# Designing a minibinder against a Pseudomonas DUF1493 family protein

The target was a DUF1493 family protein from Pseudomonas, possibly a single domain of the full protein. The site considered here comprised a helix with both hydrophobic and acidic side chains, an aspartate-rich stretch following it, and a basic segment further along the chain.

Target sequence: MKLAADLPDNPTLRELVQLLHEEIGLPEHKTVSLKTSINLDLGCNGSDALHLMEVLEEHFGLDLADYDAYRYFQPAGNDPHFKRDAKGRGNKVPLTIGMLYAAINSGQWDTHTLEG

Starting design, a 94-residue minibinder: SREEMNEYIRRLLKELDPEERKILRRMLFSVSQEEKEEFYEYLAEKGISDDLDEVLYYLAEFFVHEYGREEFPEFYEAVLKLRKKKKKKKKKKQ

Modelled complex:
């Protein structure tokens, strides 16, 4: 995997990138940066997204009470015509590696702050 | 309010044992903020804010039954296992 030159060189970010690679896989031939969205650019969704957020919460001790899975990820369901899933699938906010890094550094998911 | 709900969720996650916490966490990480707010209002209507056995039961009933989440059988199975455990562990009638 290739990392963009503008990525900060520190242990926290290296751990995050390693966990992302282990849980959802990082593209071999694409450069990964803080602007890379794990949901839109890397296609993380469904049960993979659920598992990733569990791992991140547990490994980094994140407070995810404000986290809204449907804001970022496609639902895990197998029926794309389920009415709530259909509305949610068309309107995802990018969840970037930079947002995850910021949440880890603060220890808390704060949707307004991370996206703002 | 959203902040009140988030504080309640934090308290709930803190007070549950590890197995119960994992089940609750998985359900909460799989739903929208809107669904969490609806669940919080549902609990307020039932008056079940301090009884953890009841909260887990109504959480499962709310999401599996009220939303028809047939594609989430793992949540339903987890709830059934949890309910069986609570019945086995109950030494008092409540």
């Amino acid at each position: 995997m290739k990392l963009a030159a503008d990525l900060p060189d520190n242990p926290t970010l290296r751990e995050l990138v390693q966990l992302l690679h282990e849980e959802i896989g990082l593209p071999e031939h694409k450069t990964v940066s803080l602007k890379t969205s794990i949901n839109l650019d890397l296609g993380c969704n469904g049960s993979d997204a659920l598992h990733l957020m569990e791992v991140l919460e547990e490994h980094f001790g994140l407070d995810l009470a404000d986290y809204d899975a449907y804001r970022y990820f496609q639902p895990a369901g197998n029926d794309p015509h389920f009415k709530r899933d259909a509305k949610g699938r068309g309107n995802k906010v990018p969840l970037t590696i930079g947002m995850l890094y910021a949440a880890i550094n603060s220890g808390q998911w704060d949707t307004h702050t991370l996206e703002g | 309010s959203r902040e009140e709900m988030n504080e309640y969720i934090r308290r709930l996650l803190k007070e549950l044992d590890p197995e119960e916490r994992k089940i609750l966490r998985r359900m909460l990480f799989s739903v929208s903020q809107e669904e969490k707010e609806e669940f919080y209002e549902y609990l307020a209507e039932k008056g079940i804010s301090d009884d953890l056995d009841e909260v887990l039961y109504y959480l499962a009933e709310f999401f599996v039954h009220e939303y028809g989440r047939e594609e989430f059988p793992e949540f339903y199975e987890a709830v059934l296992k949890l309910r069986k455990k609570k019945k086995k562990k109950k030494k008092k009638k409540q």

On the target, that helix carried Leu50, Met53, Glu54 and Glu57, the following stretch ran from Asp63 to Tyr70, and the basic segment held Lys83, Arg84 and Lys87 beside Phe82. All structures and outcomes described here were predicted computationally, and none was measured. At each step, a script mutated the working design, meaning the best design so far, and the variant was compared with it.

Step 1. Ser32Asp, in a binder loop, scored about level with the starting design, which remained the working design. The mutation replaced a small hydroxyl side chain with a carboxylate. Neither version could be placed reliably on the target, so there were no contacts to compare.

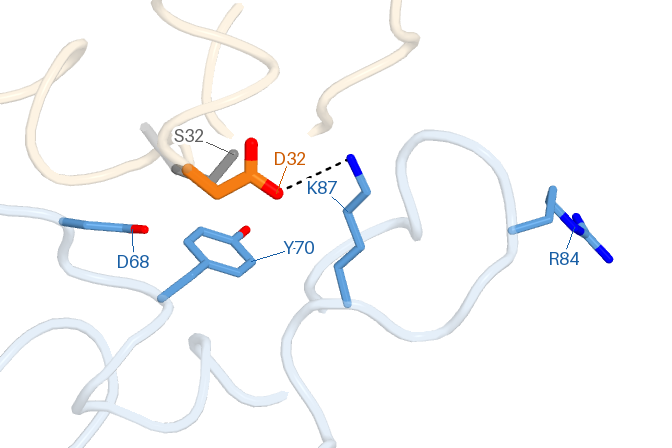
Ser32Asp is shown with target Asp68, Tyr70, Arg84 and Lys87, with the old side chain gray, the new one orange and target residues blue, as in all close-ups. Throughout, dashed lines are the polar contacts of just the one model drawn; a bond that most other predictions lack is treated as absent in the text.

Step 2. Pairing Ser32Asp with Gln33Tyr, in the binder's third helix, left the prediction essentially unchanged. An aromatic ring offers more surface to bury than an amide does, but the binder's position stayed uncertain, and neither mutation was kept.

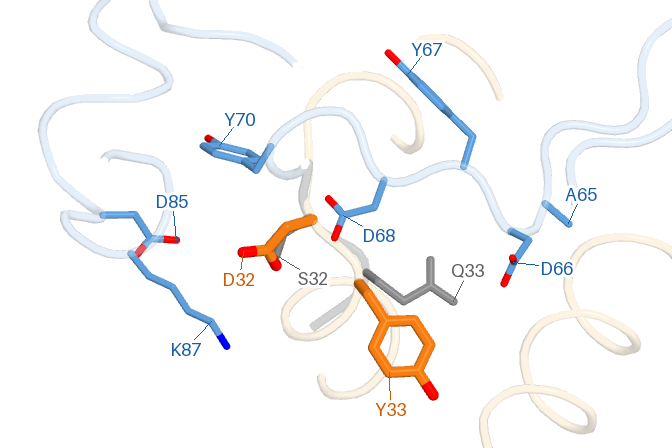
Ser32Asp and Gln33Tyr are shown with target Ala65 through Asp68, Tyr70, Asp85 and Lys87.

Step 3. Tyr67Thr, in the binder's fourth helix, made no appreciable difference and was set aside. The tyrosine had no dependable placement, while the smaller threonine only grazed target Phe82, a contact probably too slight to matter.

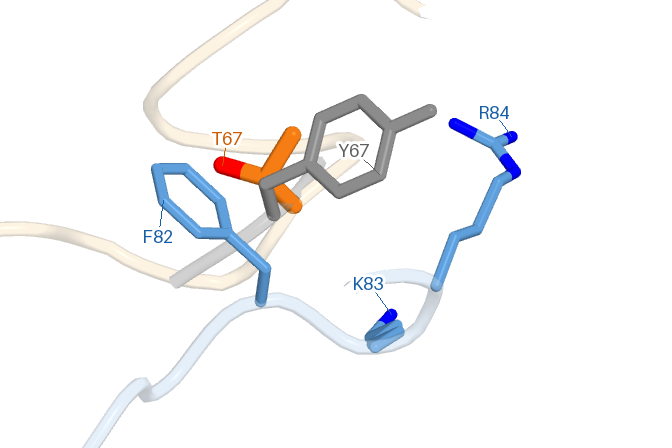
Binder Tyr67Thr is shown with target Phe82, Lys83 and Arg84.

Step 4. With Glu71Ser, in a binder loop, the variant scored on a par with the working design and was not retained. The mutation removed a negative charge. The glutamate's position against the target had been uncertain, and the serine found no consistent partner.

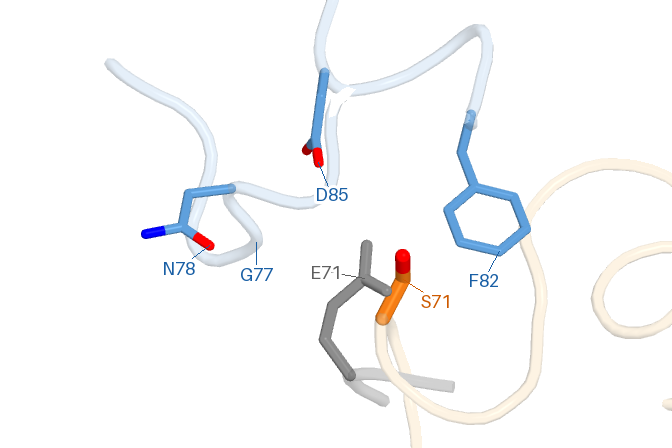
Glu71Ser is shown with target Gly77, Asn78, Phe82 and Asp85.

Step 5. Glu66His, in the fourth helix, gave a better predicted binder and became the working design. The binder now took up a defined position on the target, yet His66 itself made no lasting contact, so direct interactions did not explain the gain. Removing a negative charge may have eased the approach to an acidic target, although doing so at position 71 had not helped.

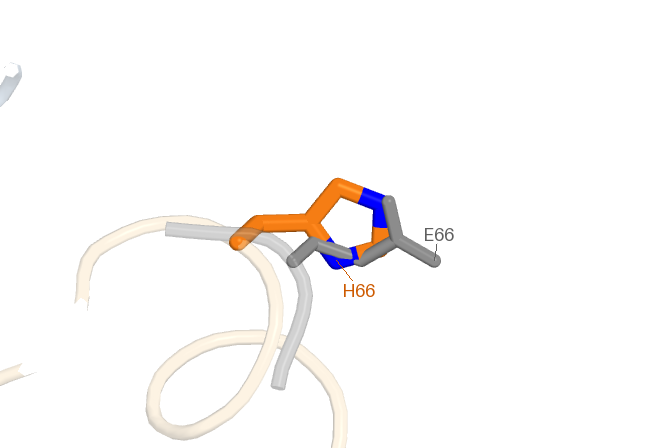
Glu66His is shown with no target residue close enough to draw.

Step 6. Gln33His and Lys36Met, both in the third helix, together scored far below the working design and were discarded. Binder Gln33 had hydrogen-bonded to the backbone of target Ala65, rested against Asp66 and Asp68, and bonded to Asp68 through its own backbone. Binder Lys36 had donated hydrogen bonds to the target backbone at Ala65 and Tyr67. The variant lost its defined placement. Methionine's side chain cannot donate such bonds, and histidine is shaped differently from glutamine, so either mutation could have been responsible.

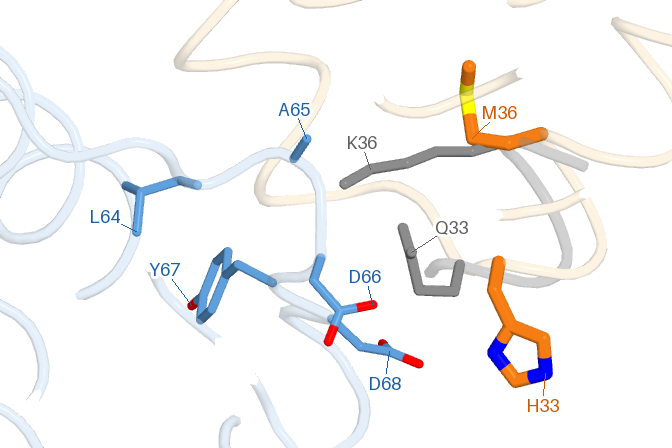
Gln33His and Lys36Met are laid onto the earlier design's pose, with target Leu64 through Asp68.

Step 7. Phe29His, in the second helix, was expected to make a much weaker binder and was rejected. The phenylalanine had nestled among target Leu50, Met53, Glu54, Glu57 and Leu64, whereas the histidine variant had no reliable binding geometry. A polar imidazole is costly to bury without hydrogen-bond partners, which probably made it a poor match for this largely hydrophobic patch.

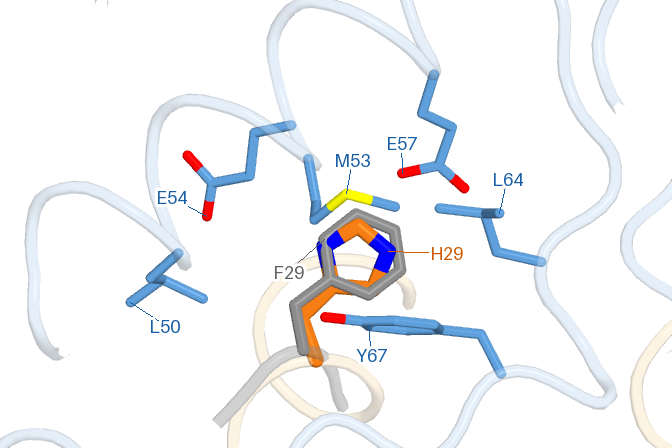
Phe29His is shown with target Leu50, Met53, Glu54, Glu57, Leu64 and Tyr67.

Step 8. Arg10Lys, in the first helix, produced a poorer predicted binder and was dropped. The arginine had lain against target Asp63 and Ala65 and formed a salt bridge with Asp63. With lysine, the arrangement of the complex became uncertain. Positive charge alone was apparently insufficient, perhaps because arginine reaches further and its flat guanidinium group pairs especially well with a carboxylate.

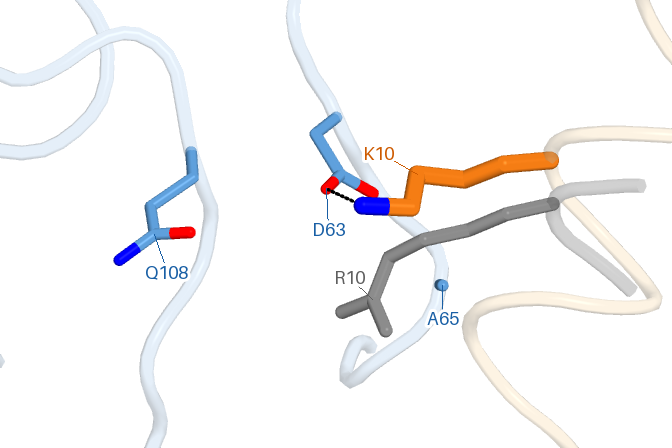
Arg10Lys is shown with target Asp63, Ala65 and Gln108.

Step 9. Phe29Leu, in the second helix, scored above the working design and was carried forward. Leucine kept the contacts with target Leu50, Met53, Glu54 and Leu64, and exchanged Glu57 for target Tyr67. Elsewhere, binder Glu38 lost its salt bridge to target Lys87. Taken with step 7, this suggested that the patch favored hydrophobic character over a ring, and that the branched side chain fitted it more comfortably.

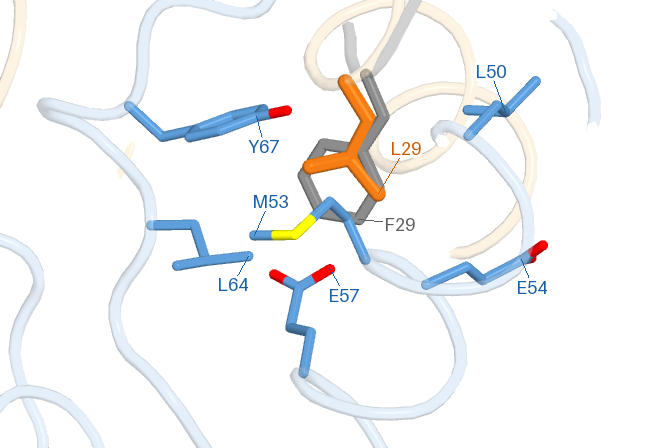
Phe29Leu is shown with target Leu50, Met53, Glu54, Glu57, Leu64 and Tyr67.

Step 10. Arg10Met, in the first helix, yielded a far poorer predicted binder, so arginine stayed. Methionine still touched target Asp63, but the salt bridge and the contact with Ala65 were gone. Lysine had offered charge and methionine a long neutral chain, and neither sufficed, implying that both the charge and the shape of arginine mattered.

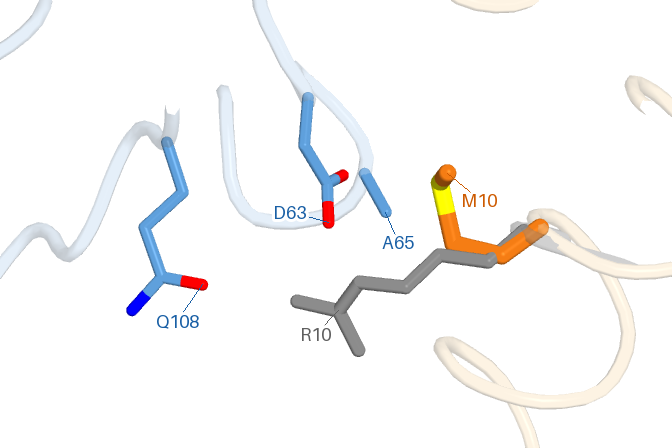
Arg10Met is shown with target Asp63, Ala65 and Gln108.

Step 11. Asn6Asp, a helical turn from binder Arg10, scored far below the working design and was not kept. The asparagine had leaned on target Ala65 and hydrogen-bonded to Asp66, while the variant could not be positioned with confidence. Aspartate has nearly the same shape but replaces a hydrogen-bond donor with a negative charge, which target Asp66 probably repelled.

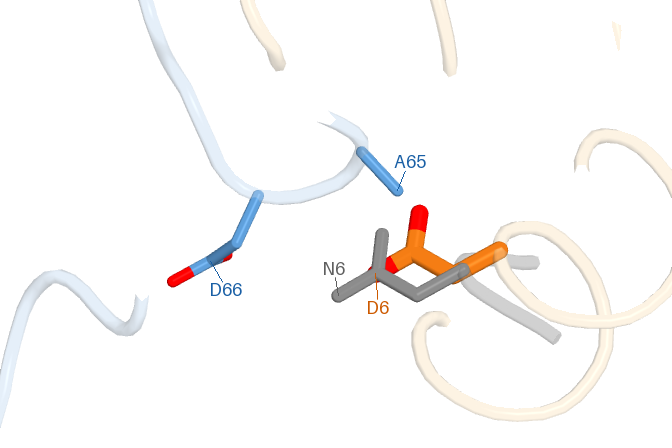
Asn6Asp is shown with target Ala65 and Asp66.

Step 12. With Ser30Gln, at the end of the second helix, the variant was expected to be a stronger binder, and it became the working design. The backbone hydrogen bond from this position to target Arg84 persisted, and the longer side chain now reached target Leu50. That added packing plausibly accounted for the gain, even though binder Leu29 lost touch with target Leu64.

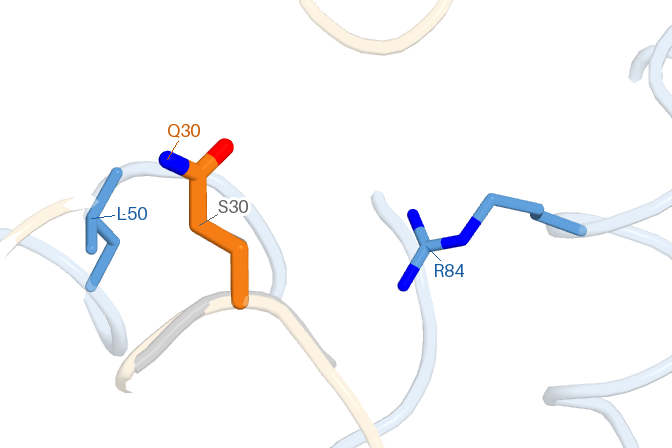
Ser30Gln is shown with target Leu50 and Arg84.

Step 13. Asn6Lys in the first helix and Glu71Ser in a loop together scored above the working design, and both were adopted. Lys6 lay against target Ala65 and Asp66, replacing the hydrogen bond to Asp66 with a salt bridge. Binder Glu71 had contacted target Phe82 and Arg84, whereas serine only brushed Arg84. The new charge pair was an appealing explanation, but Asn6Lys was not tested alone, and Glu71Ser had been tested alone only in the starting design, so the credit could not be divided.

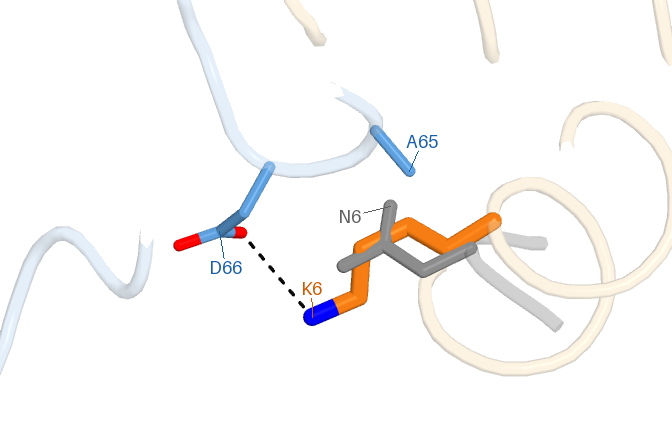
Asn6Lys is shown with target Ala65 and Asp66.

Step 14. Glu34Asp, in the third helix, left predicted binding about where it was and was not taken up. The glutamate had only skimmed target Lys87, and the shorter aspartate made no persistent contact. There seemed to be little to lose at this peripheral position.

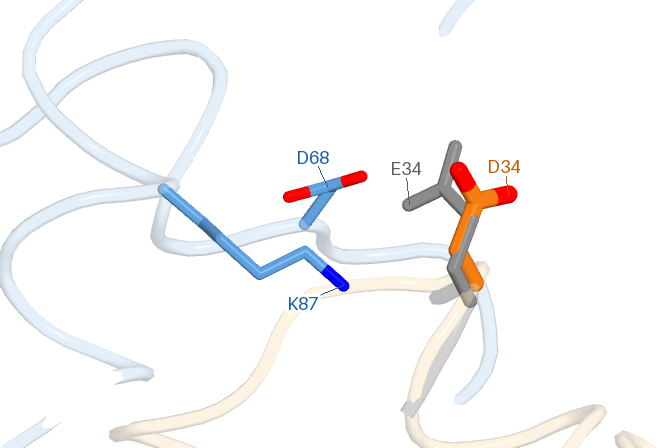
Glu34Asp is shown with target Asp68 and Lys87.

Step 15. Asp53Ile in a binder loop, combined with Tyr67Phe in the fourth helix, gave a poorer predicted binder, and both were discarded. Position 53 had no regular target contact in either form, and either ring at binder position 67 rested on target Arg84. Binder Glu35, however, lost its salt bridge to Arg84 while gaining contact with target Tyr70. That exchange, or a hydrophobic isoleucine on a possibly exposed loop, might have been costly, but the mutations were not separated.

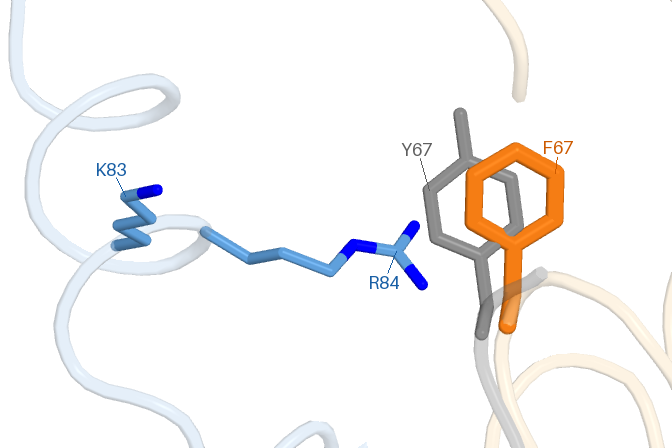
Binder Tyr67Phe is shown with target Lys83 and Arg84.

Step 16. Lys6Leu in the first helix and Glu34Asp in the third were together expected to give a much weaker binder and were rejected. Leucine preserved the packing against target Ala65 and Asp66 but could not form the salt bridge, and binder Asp34 sat near the similarly charged target Asp85. Binder Gln33 shifted its hydrogen bond from the Ala65 backbone to Asp66 and lost contact with target Tyr67, while binder Ile9 gained contact with Ala65. Because Glu34Asp alone had been neutral, losing the lysine was the likelier cause.

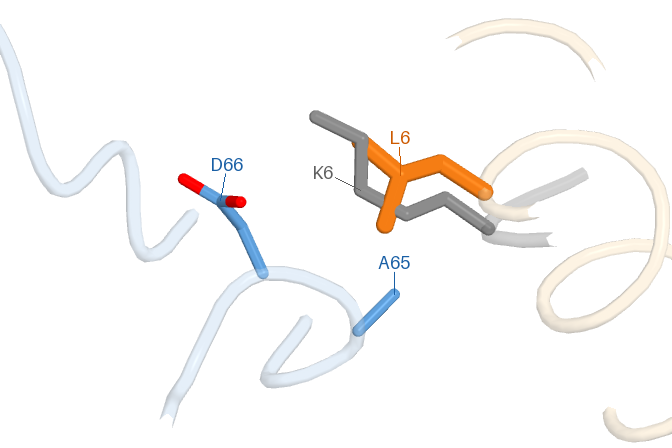
Lys6Leu is shown with target Ala65 and Asp66.

Step 17. Val31Leu, in the loop between the second and third helices, scored below the working design, so valine stayed. Both residues made the same main-chain hydrogen bond with the backbone of target Ala69, but in the variant binder Lys36 lost its bond to the backbone of target Ala65. The larger side chain may have nudged the loop and the adjoining helix.

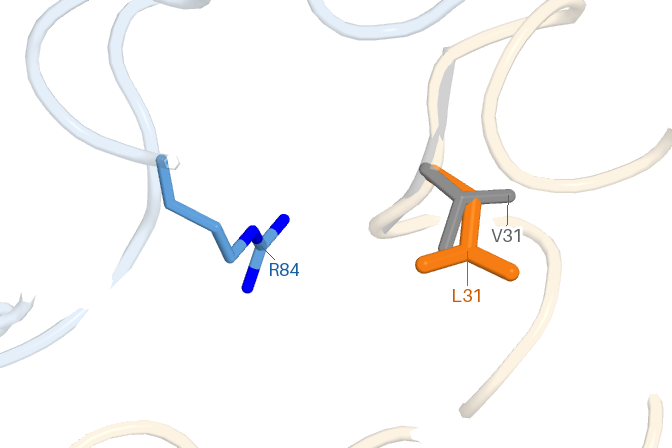
Val31Leu is shown with target Arg84.

Step 18. Arg69Lys, in a binder loop, scored much the same as the working design and was left out. The charge was conserved and neither side chain engaged the target steadily. Unlike the same substitution at position 10, this one had no salt bridge with the target to disturb.

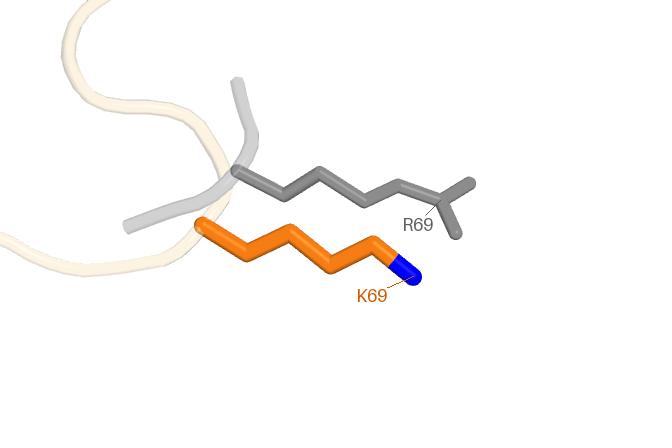
Arg69Lys is shown with no target residue near enough to draw.

Step 19. Combining the loop mutations Val31Leu and Arg69Lys gave a comparable predicted binder, and the working design stood. The backbone bond to target Ala69 survived, while binder Lys36 again lost its bond to target Ala65. Binder Glu38 also lost its salt bridge to target Lys87, which had reappeared since step 9. These contacts did not explain why the pair was tolerated when Val31Leu alone was not, and they cautioned against blaming step 17 on the Lys36 bond alone.

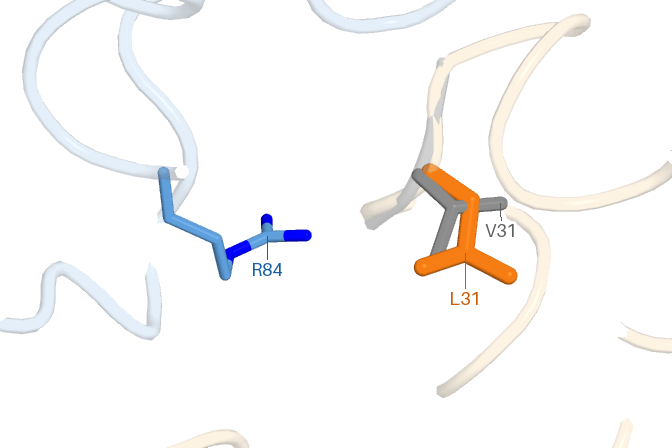
Val31Leu, from the paired variant, is shown with target Arg84.

The best design overall came from step 13 and carried Asn6Lys, Phe29Leu, Ser30Gln, Glu66His and Glu71Ser. It scored far above the starting design, and its interface was predicted with confidence.

Final design: SREEMKEYIRRLLKELDPEERKILRRMLLQVSQEEKEEFYEYLAEKGISDDLDEVLYYLAEFFVHHYGRESFPEFYEAVLKLRKKKKKKKKKKQ

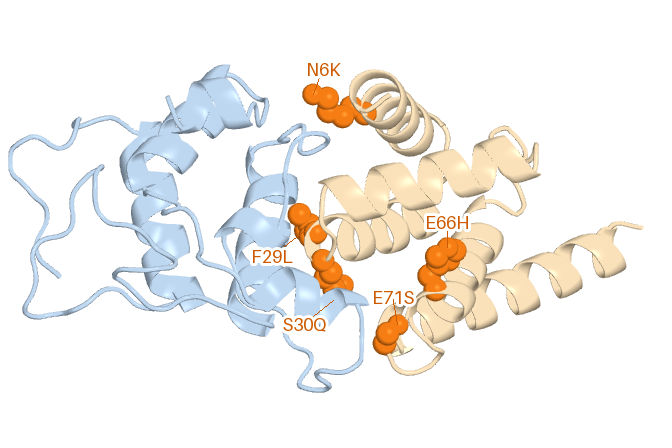
The whole final complex is shown with the target pale blue, the binder pale orange and the side chains that differ from the start as orange spheres.

Against this target, the predictions favored a hydrophobic anchor surrounded by complementary charges. At binder position 29, leucine suited the patch around target Leu50, Met53 and Tyr67 best among the residues tried, and binder Gln30 extended the packing onto Leu50. The acidic surface favored positive partners, with arginine at binder position 10 facing target Asp63 and, on less direct evidence, lysine at position 6 facing Asp66. Binder Arg25 and Arg26 also paired with target Glu57 and Glu54, respectively, though they were never varied.

The favored design also gripped the target backbone at Ala65, Tyr67 and Ala69, using the polar side chains of binder Gln33 and Lys36 and the main chain of Val31. At the basic segment, binder Glu35 and Glu38 formed salt bridges with target Arg84 and Lys87, while binder Tyr67 and Phe72 lay against Arg84. Histidine was preferred to glutamate at binder position 66 despite making no steady contact. The predictions argued against a polar ring at position 29, lysine or methionine at position 10, an acidic or probably a purely hydrophobic side chain at position 6, and giving up Gln33 and Lys36 together.